Target, an SCP2 sterol-binding domain-containing protein from Hydrogenobacter thermophilus: MKASTDDFLRELKLIAHHMEEAYRSKLESITSPLLLVIRLPDGTDARFVISKRGIKLYQEEQDIPQKIFITYRDFMRVLEKPSRALRYIFEGKIKVVGDYRILMKIFENTL

Starting binder, an antibody Fv: VH: EVQLVESGGGLVQPGGSLRLSCAASGFTISDYNMDWVRQAPGKGLEWVADVYGEGSEEIYNQRFKGRFTLSVDRSKNTLYLQMNSLRAEDTAVYYCARILGEETPKAYWGQGTLVTVSS VL: DIQMTQSPSSLSASVGDRVTITCKASQDILDLLAWYQQKPGKAPKLLIYSADDLETGVPSRFSGSGSGTDFTLTISSLQPEDFATYYCQQRLIVPYTFGQGTKVEIK

Backbone model:
């Protein structure tokens, strides 16, 4: 049985809520927003803005220069074992665009 | 045995197009991040683009300004690089490479295919 | 784009010499650096990934070190097959830029 786009998005929203609670103080240190783009199994994208305000669905066409691209599968594998993140970046499974110093601050503190 | 074989290079006039192929054997191409890297004669290496998965995660070096497009044909286990609006500075050997996977700390490169853009 | 600057651009050395090549990134790239070897007419070959991890089958005379912006490739005892051009590449931020190369020549 295949999960729908809505099912994947629902799970990601739940994860985003939990991450907001778990990492509130680290999120507050963010100085500019980051766009997280998660490619869903059906080929569509779920887009989240990570900022000091939390982790919210991106609804605007506003340009956010710091971006991370990852597949849904690889995102879930990183949540399971966060040490995968750096290897996945090296491999190109996670693609990073823009100012990485914001990302380094977040990742370094979560690992 | 893992192998990558590039083809489709040749002589083309400025403004022309070519499609390069990278045929993979010994592994499923969509399980790995696959890179295109080029090298102008007598020059260093330049990263062109890569793709991960079934062609759904392509990213490009912006200096090519949308002239190059990647695609993956799963049934043929082949990666393509479509190059349009070719310029003299695109003259290079083009390599495809399989980037390290989580299970295997080994990268593989094809032999390269020469593209010559000259009038 | 992150600039990768290698030093020296070329060097001459004898078999048995210790050879050191450096690579400097214009911004912090953590340890997300690769080293490649390339011989004339051949494809590049990955030597080292993640700054200091040897790829499978690479001889132990090769080693990498560094993090952040300053990285070093060392060949502890140069062998005849090591005369080649060496490239570093950062893999943190797209585009994944290479250094300009270091040619290691026989004296």
């Amino acid at each position: 049985m295949k999960a729908s786009t809505d099912d994947f998005l629902r799970e990601l929203k739940l994860i985003a809520h939990h991450m907001e609670e778990a990492y509130r103080s680290k999120l507050e240190s963010i100085t500019s927003p980051l766009l997280l783009v998660i490619r869903l199994p059906d080929g569509t994208d779920a887009r989240f803005v990570i900022s000091k305000r939390g982790i919210k669905l991106y609804q605007e066409e506003q340009d956010i220069p710091q971006k991370i691209f990852i597949t849904y599968r690889d995102f879930m594998r990183v949540l399971e074992k966060p040490s995968r993140a750096l290897r996945y970046i090296f491999e190109g499974k996670i693609k990073v665009v823009g100012d990485y110093r914001i990302l380094m601050k977040i990742f370094e503190n979560t690992l | 045995e893992v192998q990558l074989v590039e083809s489709g290079g040749g002589l083309v006039q400025p403004g022309g197009s070519l499609r390069l192929s990278c045929a993979a054997s010994g592994f499923t191409i969509s399980d790995y991040n696959m890179d295109w890297v080029r090298q102008a004669p007598g020059k260093g290496l330049e990263w062109v683009a890569d793709v991960y998965g079934e062609g759904s995660e392509e990213i490009y070096n912006q200096r090519f300004k949308g002239r190059f497009t990647l695609s993956v044909d799963r049934s043929k286990n082949t990666l393509y690089l479509q190059m349009n609006s070719l310029r003299a500075e695109d003259t290079a050997v083009y390599y495809c490479a399989r980037i390290l996977g989580e299970e295997t700390p080994k990268a593989y490169w094809g032999q390269g295919t020469l593209v010559t853009v000259s009038s | 784009d992150i600039q990768m600057t290698q030093s020296p651009s070329s060097l001459s050395a004898s078999v048995g010499d210790r050879v050191t090549i450096t690579c400097k990134a214009s911004q912090d790239i953590l340890d997300l650096l690769a080293w490649y070897q390339q011989k004339p007419g051949k494809a590049p070959k990955l030597l080292i990934y993640s700054a200091d991890d040897l790829e499978t089958g690479v001889p132990s005379r090769f080693s990498g070190s560094g993090s952040g912006t300053d990285f070093t490739l060392t060949i502890s005892s140069l062998q005849p097959e090591d005369f080649a051009t060496y490239y570093c590449q950062q893999r943190l931020i797209v585009p994944y830029t290479f250094g300009q190369g270091t040619k290691v020549e026989i004296k």

Binder residues are marked VH or VL and numbered sequentially along each chain; unmarked residues are the target's. One side of the site is rich in charge: K95 pairs with VH D50, R77 and R84 pair with VH E102, and R39 lies against CDR-H2. The other side is largely hydrophobic. There both chains surround F90, while VL covers I89, V96, Y100 and M104.

Each round makes substitutions in the template, the best design so far. The structures and binding effects described here, however plausible, are computed and have not been measured.

## Round 1: VL 32

Binding is evaluated for VL L32->M, which is predicted neither to help nor to hurt. This CDR-L1 leucine rests on I89 and F90 in a target helix. Methionine keeps both contacts and reaches L86 as well, but the extra reach brings no evident benefit. The template keeps leucine.

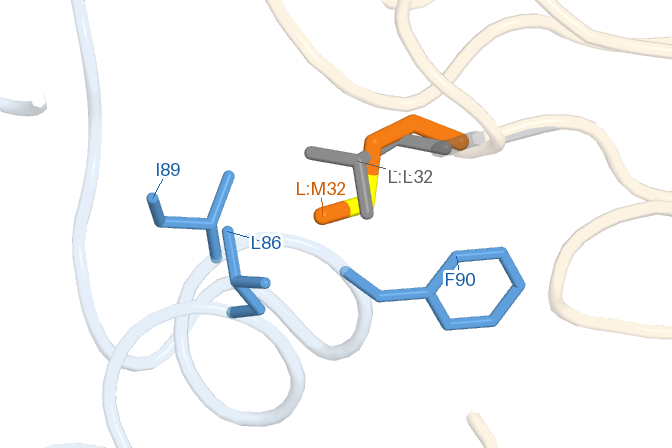
VL L32->M beside L86, I89 and F90, with the old side chain gray, the new one orange and target residues blue. Each close-up shows one of several predicted models, with close polar atoms joined by dashes; some don't hold up in repeat predictions, and the text doesn't count them.

## Round 2: VL 33 and 92

Predicted affinity after VL L33->I and VL L92->S stands far below that of the template. VL L33 only grazes F90, whereas VL L92 in CDR-L3 lies against Y100. The variant cannot be placed reliably on the target, so its contacts are unknown. Serine may leave Y100 without a hydrophobic partner, or isoleucine may disturb CDR-L1. Neither is kept.

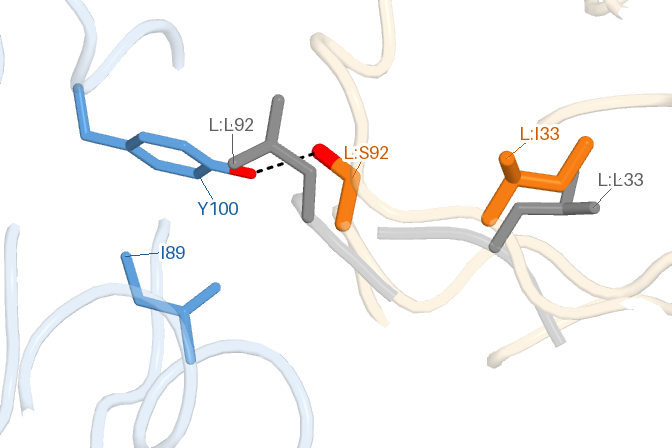
VL L92->S and VL L33->I, with target I89 and Y100.

## Round 3: VL 93

After VL I93->V, the binder is expected to gain affinity over the template. Both side chains touch V96 and Y100 from CDR-L3, so the contacts do not explain the gain. Valine is also branched and hydrophobic but one carbon smaller, and perhaps fits more easily. VL V93 enters the template.

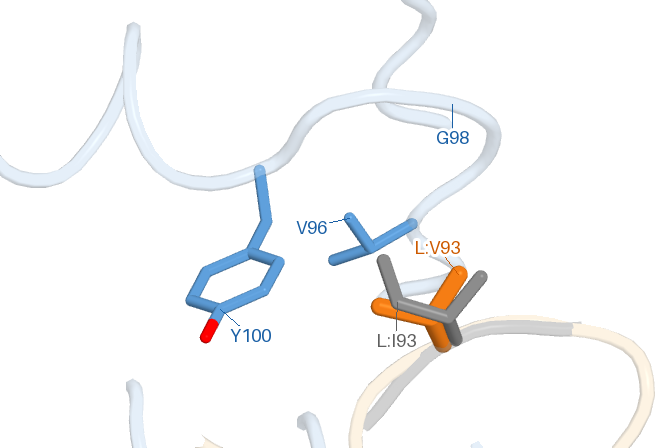
VL I93->V, with target V96, G98 and Y100.

## Round 4: VL 32 and 94

Binding is evaluated for VL L32->V with VL V94->A, a pair predicted to weaken it. The shorter VL V32 holds F90 but loses I89, while VL A94 retains the backbone hydrogen bond to V96. Both substitutions remove nonpolar surface, a possible cost that cannot be assigned to either alone. The template is unchanged.

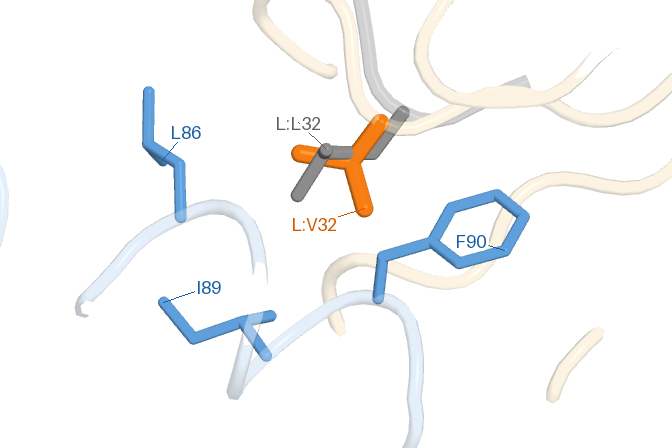
VL L32->V, with target L86, I89 and F90.

## Round 5: VL 28, 94 and 96

Computed affinity after VL D28->M, VL V94->D and VL Y96->V stands far below the template's. The backbone hydrogen bonds from VL 28 to Y100 and from VL 94 to V96 survive. Valine at VL 96, however, gives up the tyrosine's light contacts with I89, G92, I94 and K95. Losing the ring may leave a gap, and aspartate may be costly to bury near the target's valines. All three are dropped.

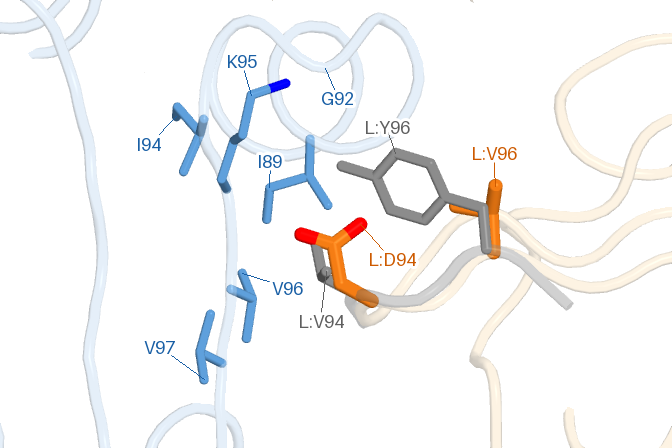
VL V94->D and VL Y96->V, with target I89, G92, I94, K95, V96 and V97.

## Round 6: VL 32

After VL L32->K, the binder is expected to lose affinity relative to the template. Lysine reaches L86, I89 and F90, just as methionine does. Elsewhere, VH E102 gains a salt bridge to K93 and VH I99 leaves E91. Since methionine is tolerated among the same neighbors, the likely penalty is a charge partly stripped of water on a hydrophobic patch. Leucine stays.

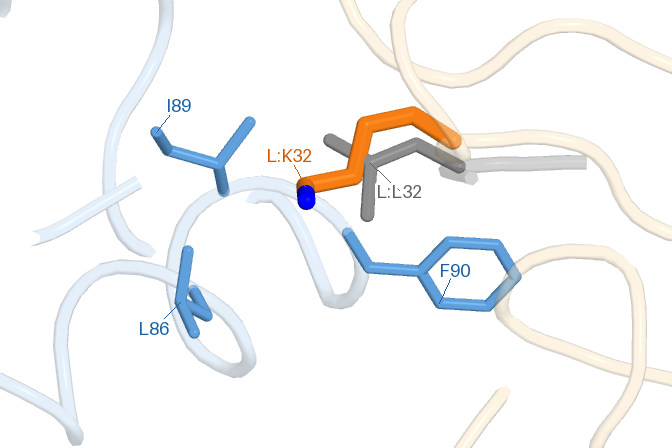
VL L32->K, with target L86, I89 and F90.

## Round 7: VH 56 and VL 94

Binding is evaluated for VH S56->D with VL V94->A, which together leave it about the same in the prediction. In CDR-H2, aspartate trades a backbone hydrogen bond to R39 for a salt bridge, and VH E57 gains contact with F69. Meanwhile VL A94 loses the backbone bond to V96, VL V93 slips off that residue, and VH I99 leaves E91. Gains and losses may cancel, and neither substitution is kept.

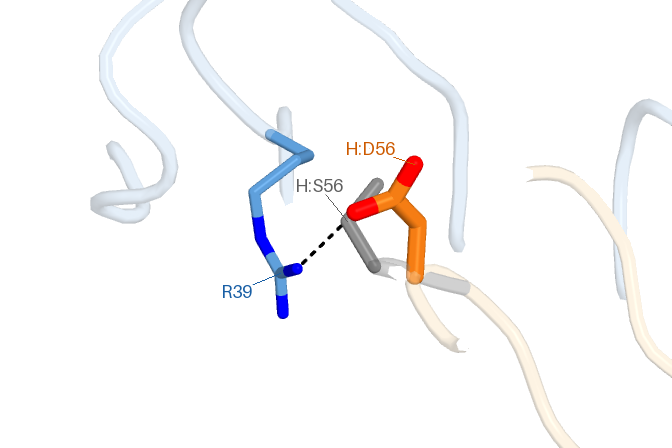
VH S56->D, with target R39.

## Round 8: VH 56, VL 27 and 34

Modelled affinity after VH S56->V, VL Q27->E and VL A34->V stands below that of the template. VH V56 lies on T71, and the backbone bond to R39 passes to VH G55. VL E27 remains peripheral, while VL V34 meets F90 with more bulk than alanine. VH E57 gains F69, but E91 loses VH I99 and has the like charge of VH E102 close by. Crowding or repulsion could contribute, and the set is discarded.

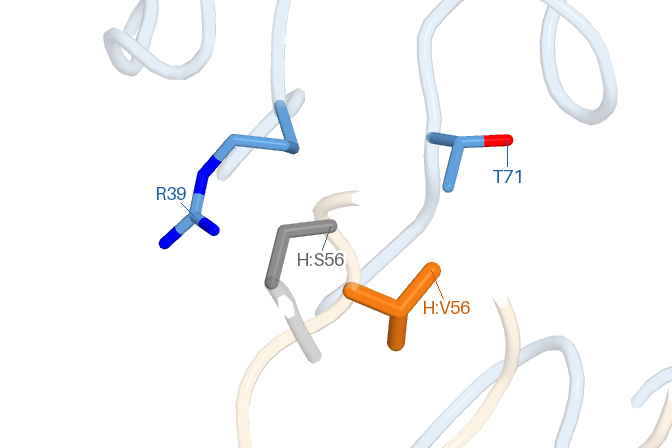
VH S56->V, with target R39 and T71.

## Round 9: VL 30

After VL L30->D, the binder shows a predicted loss in affinity against the template. This CDR-L1 position touches M104 before and after. A carboxylate is probably a poorer partner than leucine for the nonpolar methionine, so an unchanged neighbor can conceal worse chemistry. The template retains leucine.

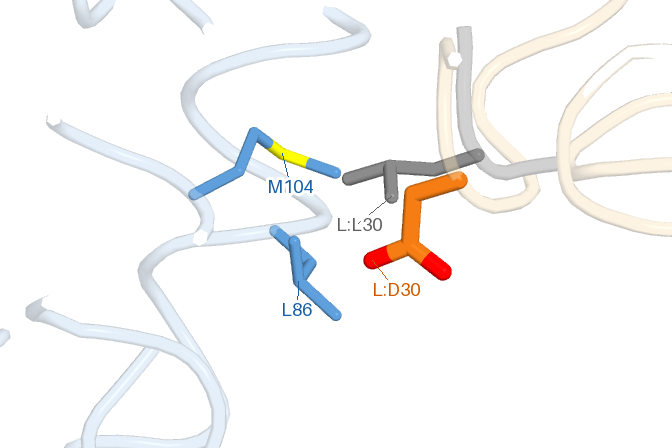
VL L30->D, with target L86 and M104.

## Round 10: VH 50

Binding is evaluated for VH D50->Y, which is predicted to hurt it severely. The CDR-H2 aspartate forms a salt bridge with K95; tyrosine instead touches and hydrogen-bonds to both K95 and G92. Although VH E57 now pairs with K95, the hydrogen bonds from VH N33 to K95 and from VL V94 to V96 disappear. The large ring seems to disrupt a compact polar network that its new contacts cannot replace. Aspartate stays.

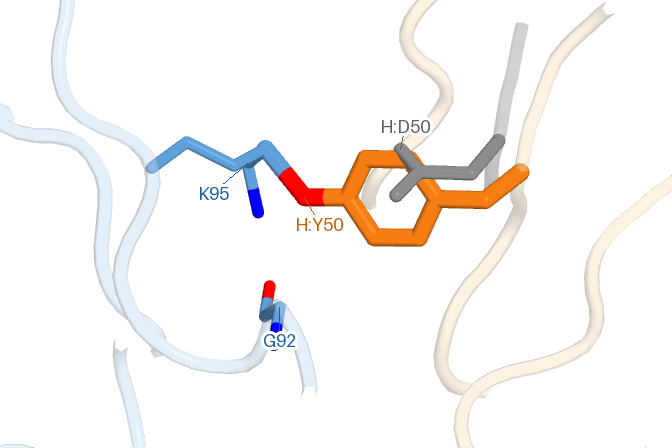
VH D50->Y, with target G92 and K95.

## Round 11: VH 52 and VL 50

Predicted affinity after VH Y52->L and VL S50->T stands about level with the template's. Leucine gives up T71 and the tyrosine's hydrogen bond to D74, keeps K93 and adds K95. In CDR-L2, threonine sits more closely on F90 than serine does, and elsewhere VH E57 gains F69. The bond to D74 appears dispensable in this combination, but the pair is not adopted.

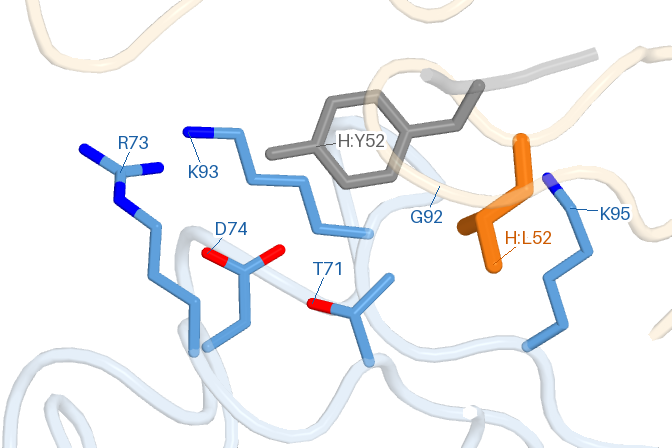
VH Y52->L, with target T71, D74, K93 and K95 among its neighbors.

## Round 12: VH 31

After VH D31->E, the binder is expected to roughly match the template in affinity. The CDR-H1 aspartate only brushes K93, and glutamate finds no lasting partner. VH L100 also loses contact with F90, at no evident cost. VH 31 seems too peripheral for this conservative change to matter, and the template stands.

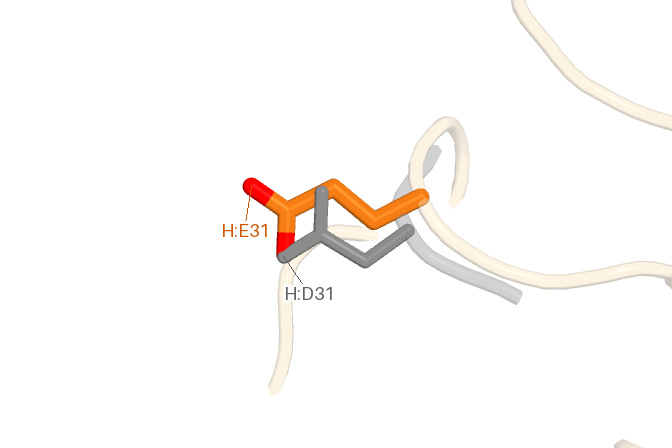
VH D31->E, with no target residue near enough to be drawn.

## Round 13: VH 56 and 107, VL 32

Binding is evaluated for VH S56->N, VH A107->E and VL L32->V, which together are predicted to help. Their own contacts do not explain why: asparagine loosens the hold on R39, VH 107 in CDR-H3 has no stable target contact in either form, and valine keeps F90 but loses I89.

Other residues shift, however. VL L92 takes up I89, VL Y49 meets R87, and VH E57 meets F69, suggesting that the interface settles differently. VL L32->V also belongs to the unfavorable pair of round 4, so its effect may depend on its companions. All three enter the template, with none credited alone.

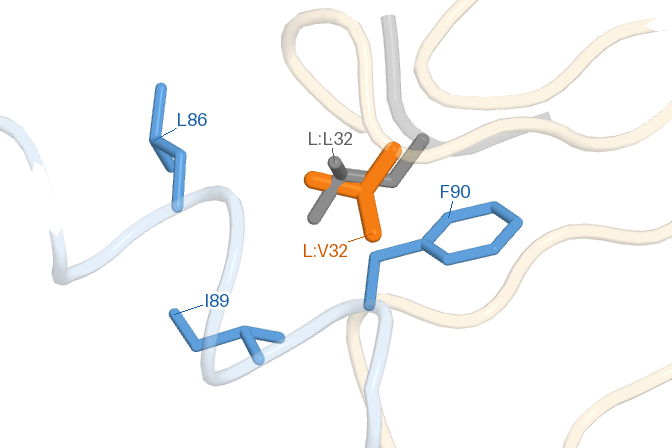
VL L32->V, with target L86, I89 and F90.

## Round 14: VH 105 and VL 50

Computed affinity after VH P105->I and VL S50->N stands below that of the template. Asparagine lies more firmly on F90, but both positions lose their glancing contact with R87, and VL Y49 leaves it too. Removing proline may also loosen CDR-H3, though the two effects are not separated. Neither substitution is retained.

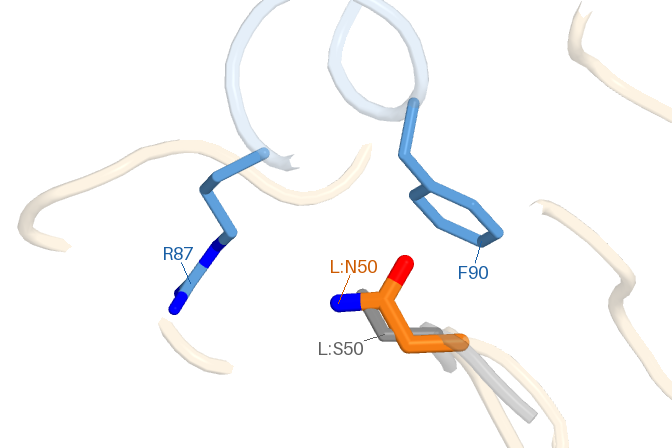
VL S50->N, with target R87 and F90.

## Round 15: VH 53 and 57

After VH G53->P and VH E57->I, the binder shows a predicted gain in affinity over the template. Where glutamate touches F69, isoleucine lies against R39, I70, T71 and K95 on the target's strands. VH N56 gains a backbone bond to R39, while VL Y49 loses R87. Isoleucine plausibly suits this surface because arginine and lysine have nonpolar stems beneath their charges. Proline, like the glycine it replaces, has no stable target contact, but it may stiffen CDR-H2. Both are kept and share the credit.

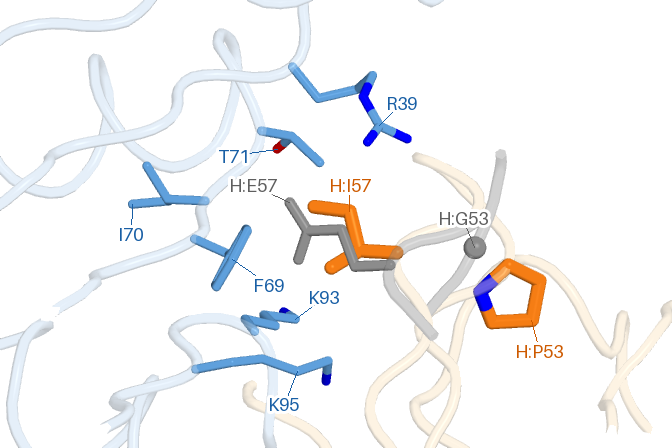
VH E57->I and VH G53->P, with target R39, F69, I70, T71, K93 and K95.

## The resulting design

The best design overall: VH: EVQLVESGGGLVQPGGSLRLSCAASGFTISDYNMDWVRQAPGKGLEWVADVYPEGNIEIYNQRFKGRFTLSVDRSKNTLYLQMNSLRAEDTAVYYCARILGEETPKEYWGQGTLVTVSS VL: DIQMTQSPSSLSASVGDRVTITCKASQDILDVLAWYQQKPGKAPKLLIYSADDLETGVPSRFSGSGSGTDFTLTISSLQPEDFATYYCQQRLVVPYTFGQGTKVEIK

It carries VH G53->P, VH S56->N, VH E57->I, VH A107->E, VL L32->V and VL I93->V. Its predicted binding is far better than that of the starting Fv, and its interface is modelled with confidence.

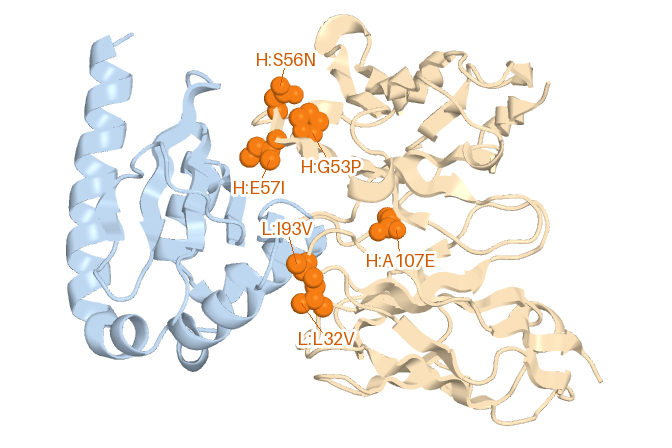
The final complex, with the target pale blue, the binder pale orange and side chains that differ from the start as orange spheres.

## What the target wants

On the hydrophobic side, the predictions favor nonpolar partners of modest size. VL V32, VL A34 and VH L100 surround F90 together with VL Y49 and VL R91. VL L30 covers M104, VL L92 spans I89 and Y100, and valine is preferred to isoleucine at VL 93, next to the backbone bond from VL V94 to V96.

On the charged side, they favor a small acid at VH 50, holding K95 with VH N33. VH E102 pairs with R77 and R84, although no substitution tests it. Isoleucine at VH 57, together with proline at VH 53, suits the neighboring strands.

The predictions disfavor aspartate at VL 30, lysine at VL 32 and a bulky ring at VH 50. Combinations that shrink VL L92, or shrink VL Y96 while charging VL 94, also fare very poorly. Extra contacts alone do not ensure better predicted binding; the chemistry of each side chain needs to suit the surface it covers.